Scientist: The target is a CHY-type domain-containing protein from the Terrabacteria group, possibly just one domain of it: MADSAANVQYIKVFGVGVYGVEVDSQTRCRHYRQLIDVIAIKCSCCERYYPCFQCHQELTGRAPQVWPAAPDAEPAVLCGVCGHQLRASDYLQAHNCPKCQALFNPGCKAHKELYFEV

The starting design is a 70-residue minibinder: NEEEAFLATKREYEIIKAKYYTLLALIESGIASSPAAKRLLARLLREKRMVRKRYALFLMKRYKNDPNGP

Folding the sequences together gives this model.
Amino acid sequence: MADSAANVQYIKVFGVGVYGVEVDSQTRCRHYRQLIDVIAIKCSCCERYYPCFQCHQELTGRAPQVWPAAPDAEPAVLCGVCGHQLRASDYLQAHNCPKCQALFNPGCKAHKELYFEV
Amino acid sequence: NEEEAFLATKREYEIIKAKYYTLLALIESGIASSPAAKRLLARLLREKRMVRKRYALFLMKRYKNDPNGP
Repeated sequence: MADSAANVQYIKVFGVGVYGVEVDSQTRCRHYRQLIDVIAIKCSCCERYYPCFQCHQELTGRAPQVWPAAPDAEPAVLCGVCGHQLRASDYLQAHNCPKCQALFNPGCKAHKELYFEV
Repeated sequence: NEEEAFLATKREYEIIKAKYYTLLALIESGIASSPAAKRLLARLLREKRMVRKRYALFLMKRYKNDPNGP
């Protein structure tokens, strides 16, 4: 059938896996397809990158679990443009990817409590 | 109603977050170093985490497909 479980969207961005629904090559998804929607965020429950909480909810049936925002935490934000991985603490202070300068959607930070331990 | 519950939970989260980070700053600066202060910090963190989970449920419902970003 056309939409079996094998149709779950999965991509690699410079070797880093991203799970989502209708994910493009720069980690936009069915839910967020603006030019600046170029990040994926790691969920602590499964240690996988998803473009948004709705992708996580649709694929797993559960709300995402937050990632630590301490300065010494492991990276948990992926730039979908260049594959650079940022710590949550660095992402929350950045408007652009520090490696490739791609602009990040500033609206994502309005929902930071969904993704990070803040 | 649901809007009132959302705003109440948001306010509750802001209050517990302020308590937690205020005490954390006092501990990290050395002003508050007692075992009792550290135990209170642990309790505030647990409460903060519980309230955040409730707040997150409201956020997911309220901002489903929000065009302002994930």

How does it sit?

Colleague: All the structures and outcomes here come from computation, and none is a laboratory measurement. The binder's first helix reaches target Glu113 and Val118. Its second helix lays Leu59, Met60 and Tyr63 across target Phe53, Ala63, His111 and Leu114, while Arg49 forms a salt bridge with target Glu117. The closing loop runs past target Tyr32 and Gln34.

Scientist: What do the mutations Y21H and G69F do?

Colleague: Predicted affinity rises, making this the current lead. In the loop, Gly69 only grazed the target, whereas Phe69 rests against target Gly107 and Ala110 and makes a backbone hydrogen bond to Tyr32. His21, in the first helix, loses the tyrosine's bond to the target's Val118 backbone. The added loop packing may explain the gain, but the two mutations aren't separated.

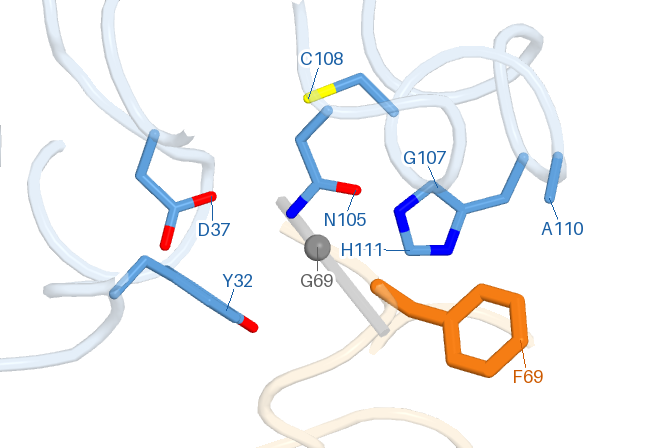
G69F is shown near target Tyr32, Gly107, Ala110 and His111, with the old side chain gray, the new one orange and target residues blue. Dashes in these pictures mark polar contacts in a single prediction; the description keeps to bonds found in a majority of the models.

Scientist: And L45K with K53E, in the second helix?

Colleague: That candidate is inferior by the score. Binder position 53 had no stable partner, and as glutamate it forms a salt bridge with target Arg62. Lys45 loses leucine's faint contact with target Glu117. The binder also shifts, breaking Lys48's bond to the target's Val118 backbone, so one new charge pair evidently doesn't guarantee a gain.

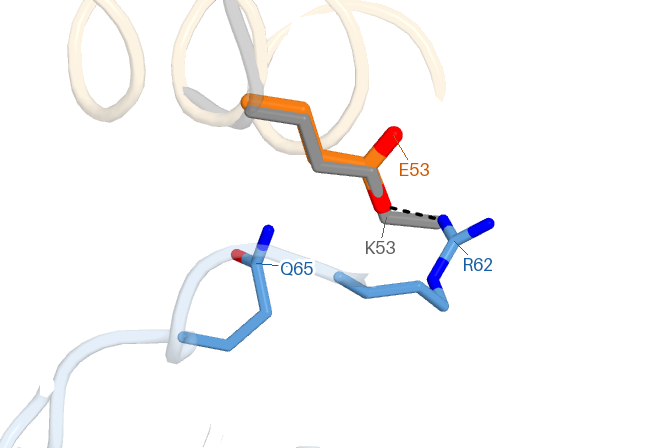
K53E is shown with target Arg62 and Gln65, the old binder overlaid on the new pose.

Scientist: What about Y13M and K64F?

Colleague: Computed binding is essentially unchanged, so the lead stays. Met13 lies against target Glu113 as tyrosine did. Phe64 makes firmer contact with target Gln54 than lysine did, but binder Met60 leaves target Ala63. These small differences may cancel.

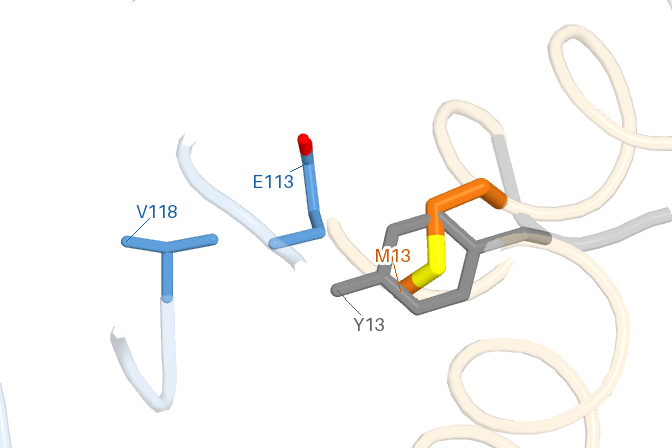
Y13M is shown with target Glu113 and Val118.

Scientist: How do L45F and R52A fare?

Colleague: The modelled interface deteriorates sharply, and no reliable pose emerges. Binder Arg52 had leaned on target Val66 and bonded to the Glu113 backbone. Alanine is probably too short for either job, though a bulky ring at the marginal position 45 could also contribute.

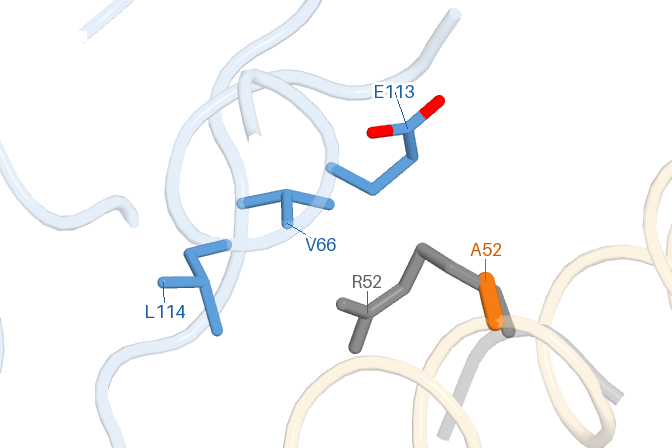
R52A is shown with target Val66, Glu113 and Leu114.

Scientist: Suppose we take R49Q and A56G.

Colleague: Predicted affinity falls steeply. Neutral Gln49 gives up the salt bridge to target Glu117 and merely brushes Gln65. Position 56 stays at the fringe of target Leu114, but glycine tends to loosen helices. The pose moves and binder Met60 comes off Leu114, and either mutation could be responsible.

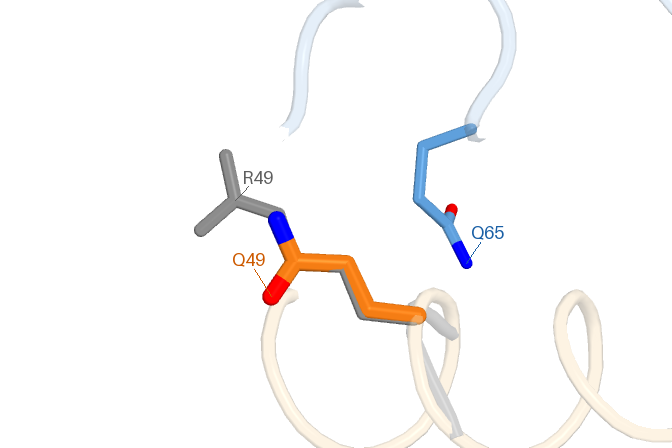
R49Q is shown with target Gln65, the old binder overlaid on the new pose.

Scientist: And A56Q with F69I?

Colleague: Computed binding goes down. Gln56 reaches further than alanine, bonding to the target backbone at Pro64 and Leu114. Ile69 keeps the contacts with target Tyr32 and Gly107 and trades Ala110 for His111. However, binder Lys48 loses its salt bridge to target Glu117, and Arg52 its bond to the Glu113 backbone. The new bonds may come at the expense of existing ones.

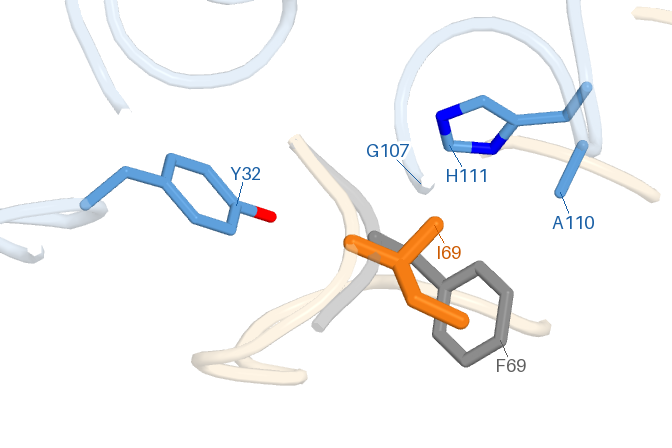
F69I is shown with target Tyr32, Gly107, Ala110 and His111.

Scientist: What happens with L59F and K64H?

Colleague: The result is inferior by the score. Phe59 covers target His111 and Leu114 as leucine did, and His64 remains peripheral. Yet binder Tyr63 loses target His111, and Met60 trades Ala63 for Gln54. Perhaps the larger ring crowds its neighbours.

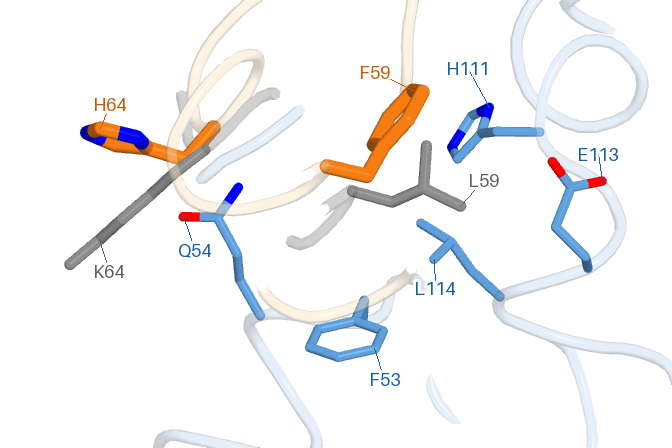
L59F and K64H are shown with target Phe53, Gln54, His111, Glu113 and Leu114.

Scientist: How about R52Q, K53E and R54K together?

Colleague: The modelled interface improves, and this becomes the current lead. Gln52 keeps arginine's contact with target Val66, but its amide bonds to the backbone of Pro64 instead of Glu113. Glu53 pairs with target Arg62, while position 54 still has no partner. The binder shifts, bringing Lys17 and His21 to target Glu117. K53E also appeared in an inferior candidate, so its value may depend on accompanying residues such as Gln52.

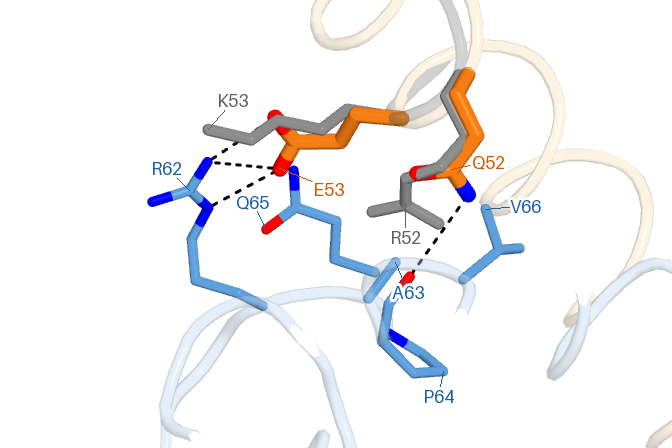
R52Q and K53E are shown with target Arg62, Pro64 and Val66, the old binder overlaid on the new pose.

Scientist: From there, what do H21Y and Y63R give?

Colleague: Predicted affinity falls. Tyr21 preserves histidine's bond to target Glu117. Arg63 gains a bond to target Tyr32 and stays against His111 and Leu114, but loses the ring's contact with Phe53. Binder Met60 also loses some packing. A charged, flexible side chain may suit this largely nonpolar patch less well than tyrosine.

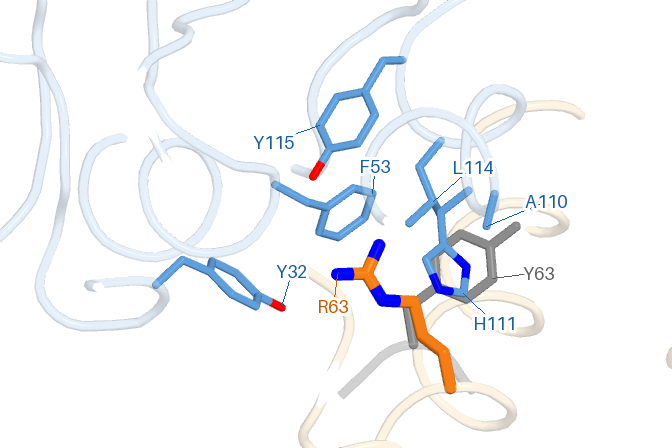
Y63R is shown with target Tyr32, Phe53, His111 and Leu114.

Scientist: And E53L with N68L?

Colleague: Computed binding goes down a long way, with no dependable pose to inspect. Leucine cannot replace Glu53's salt bridge to target Arg62. Binder Asn68 bonded to target Gln34 and Asn105 through backbone contacts, so leucine there might act by changing the loop's shape, but that is conjecture.

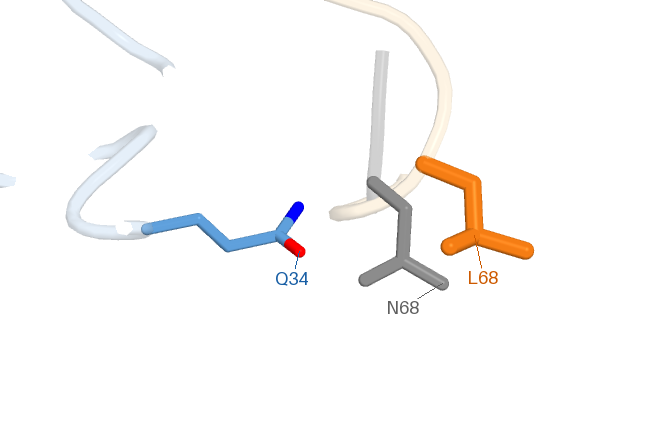
N68L is shown with target Gln34.

Scientist: What comes of Y13E and Y63Q?

Colleague: That pair is far inferior by the score. Tyr13 had only skimmed the target, and Glu13 puts a negative charge near target Glu117, where repulsion is plausible. Gln63 keeps tyrosine's partners, target Phe53, His111 and Leu114, but offers them less nonpolar surface. Binder Gln52 also loses target Pro64 and Val66.

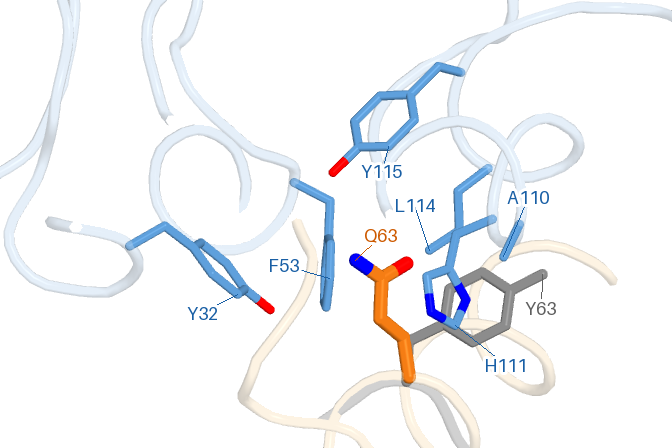
Y63Q is shown with target Tyr32, Phe53, His111 and Leu114.

Scientist: What about L59F, M60S and P70Y?

Colleague: Predicted affinity drops heavily, and the binder has no trustworthy placement. Leu59 had rested on target Glu113 and Leu114, Met60 spanned Phe53, Gln57, Ala63 and Leu114, and Pro70 nestled against Tyr32 and Cys108. Small, polar serine probably cannot fill methionine's space, but with three contact residues altered, no single cause is established.

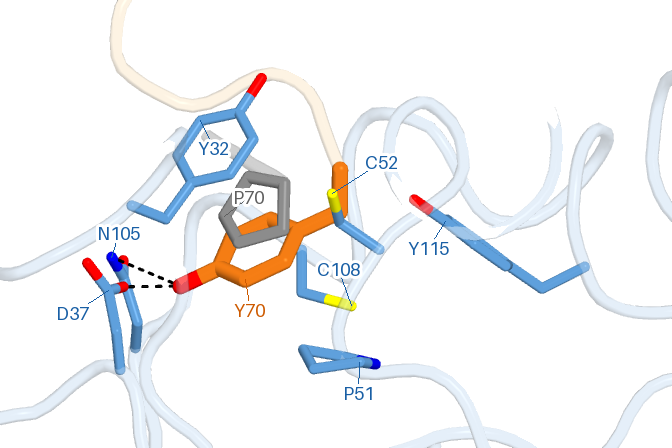
P70Y is shown with target Tyr32, Cys52, Cys108 and Tyr115.

Scientist: And the mutations E53D and Y55W?

Colleague: The modelled interface deteriorates. Asp53 keeps the charge but loses the salt bridge to target Arg62, presumably because it is one carbon shorter. Tyr55 had both touched and hydrogen-bonded to target Glu113, which tryptophan hardly reaches. Length and geometry seem to matter even between similar residues.

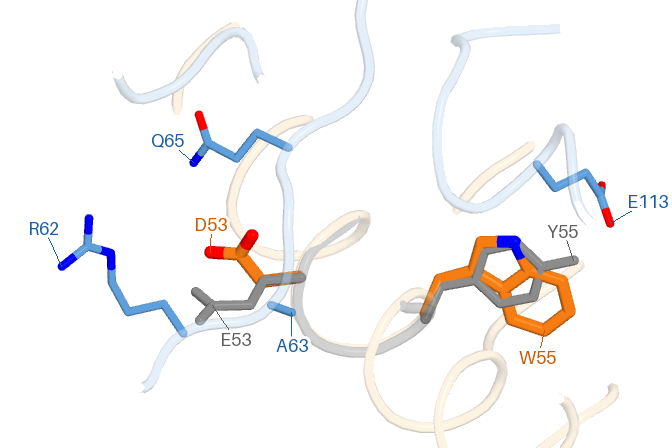
E53D and Y55W are shown with target Arg62, Gln65 and Glu113.

Scientist: How does E53K with P67Y turn out?

Colleague: Computed binding goes down sharply. Restoring Lys53 removes the salt bridge to target Arg62. In the loop, Tyr67 gains a backbone bond to target Gln34 where proline made only glancing contacts. The pose shifts, and binder Lys17 and His21 leave target Glu117. Glu53 may help hold the lead's pose, though losing proline's rigidity could also count.

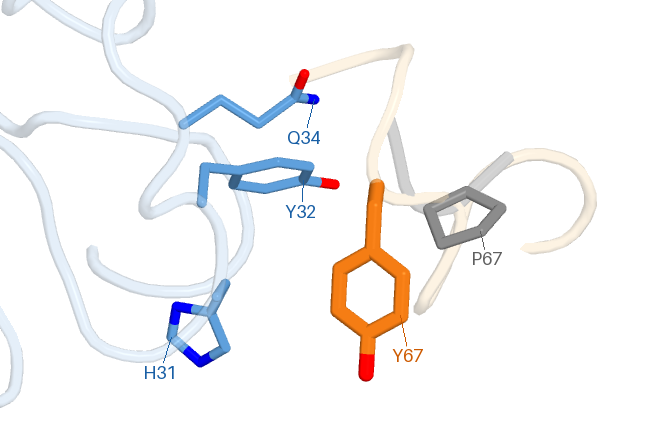
P67Y is shown with target His31, Tyr32 and Gln34.

Scientist: What do D66E and F69A do in the loop?

Colleague: Predicted affinity rises, and this is now the current lead. Asp66 simply lay against target His111, whereas the longer glutamate hydrogen-bonds to it. Ala69 keeps contact with target Gly107 but gives up the backbone bonds to Tyr32 and His111, and binder Pro70 gains target Cys52. A large ring at 69 is therefore dispensable here, although the credit can't be divided.

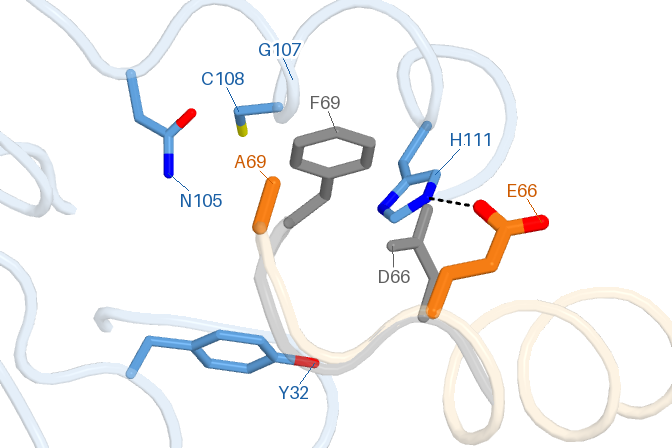
F69A and D66E are shown with target Tyr32, Gly107 and His111.

Scientist: And Q52M, Y55F and Y63F?

Colleague: The modelled interface deteriorates badly. Each mutation removes a polar group. Met52 retains target Val66 but loses the bond to the Pro64 backbone. Phe55 no longer holds target Glu113, and Phe63 keeps His111 and Leu114 but loses Phe53. The amide and hydroxyls may help position the second helix.

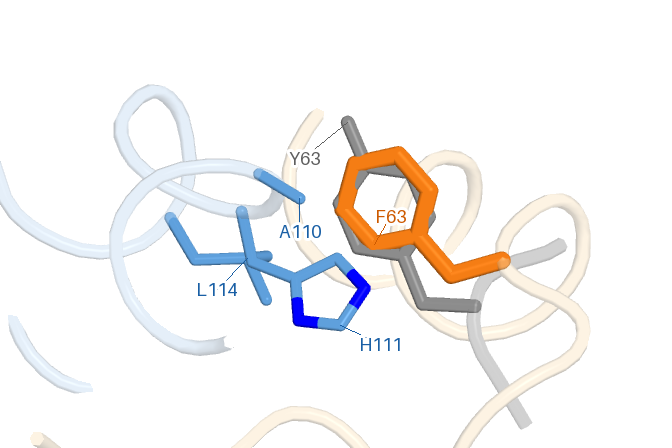
Y63F is shown with target Ala110, His111 and Leu114, the old binder overlaid on the new pose.

Scientist: What about Y55V with N68A?

Colleague: It is inferior by the score. Short, nonpolar Val55 loses tyrosine's hold on target Glu113. Ala68 keeps the backbone bond to target Gln34 and touches Tyr32, but drops the bond to Asn105. Binder Gln52 also loses its bond to target Pro64. Every replacement of Tyr55 weakens the Glu113 contact, which suggests that both its reach and its hydroxyl matter.

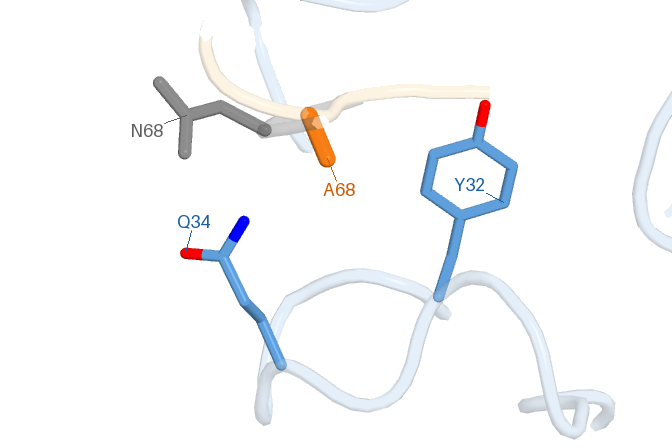
N68A is shown with target Tyr32 and Gln34.

Scientist: Which design comes out best overall?

Colleague: The lead carrying Y21H, R52Q, K53E, R54K, D66E and G69A. Its predicted binding is far better than the start's, and its interface is modelled with confidence.

Its sequence is: NEEEAFLATKREYEIIKAKYHTLLALIESGIASSPAAKRLLARLLREKRMVQEKYALFLMKRYKNEPNAP

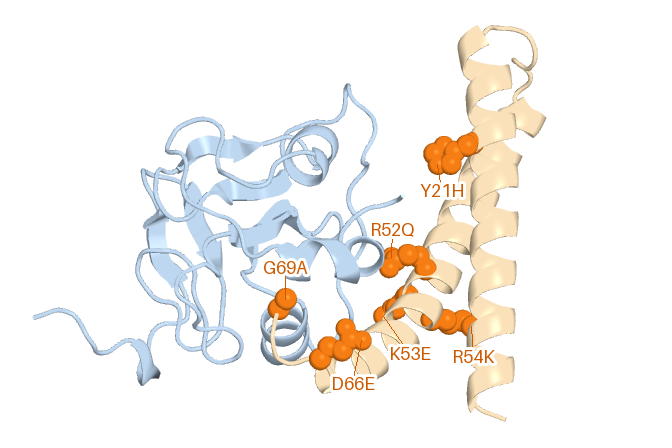
The whole final complex is shown with the target pale blue, the binder pale orange and side chains differing from the start as orange spheres.

Scientist: So what does this target want from a binder?

Colleague: The predictions favor a second helix with leucine at 59, methionine at 60 and tyrosine at 63, covering the patch around target Phe53, His111 and Leu114. Beside it they favor polar groups with the proper reach: Gln52 for the target's Pro64 backbone, Glu53 for Arg62 and Tyr55 for Glu113. Target Glu117 is met by binder Lys17, His21 and Lys48. In the loop, Glu66 bonds to target His111, alanine suffices at 69, and Pro70 fits against target Tyr32, Cys52 and Cys108.

They disfavor a negative charge near target Glu117, extra bulk at binder position 59, glycine within the second helix, and removing the polar groups at 52, 53 and 55. Since every candidate combines mutations, these preferences are inferences, best supported where several candidates agree.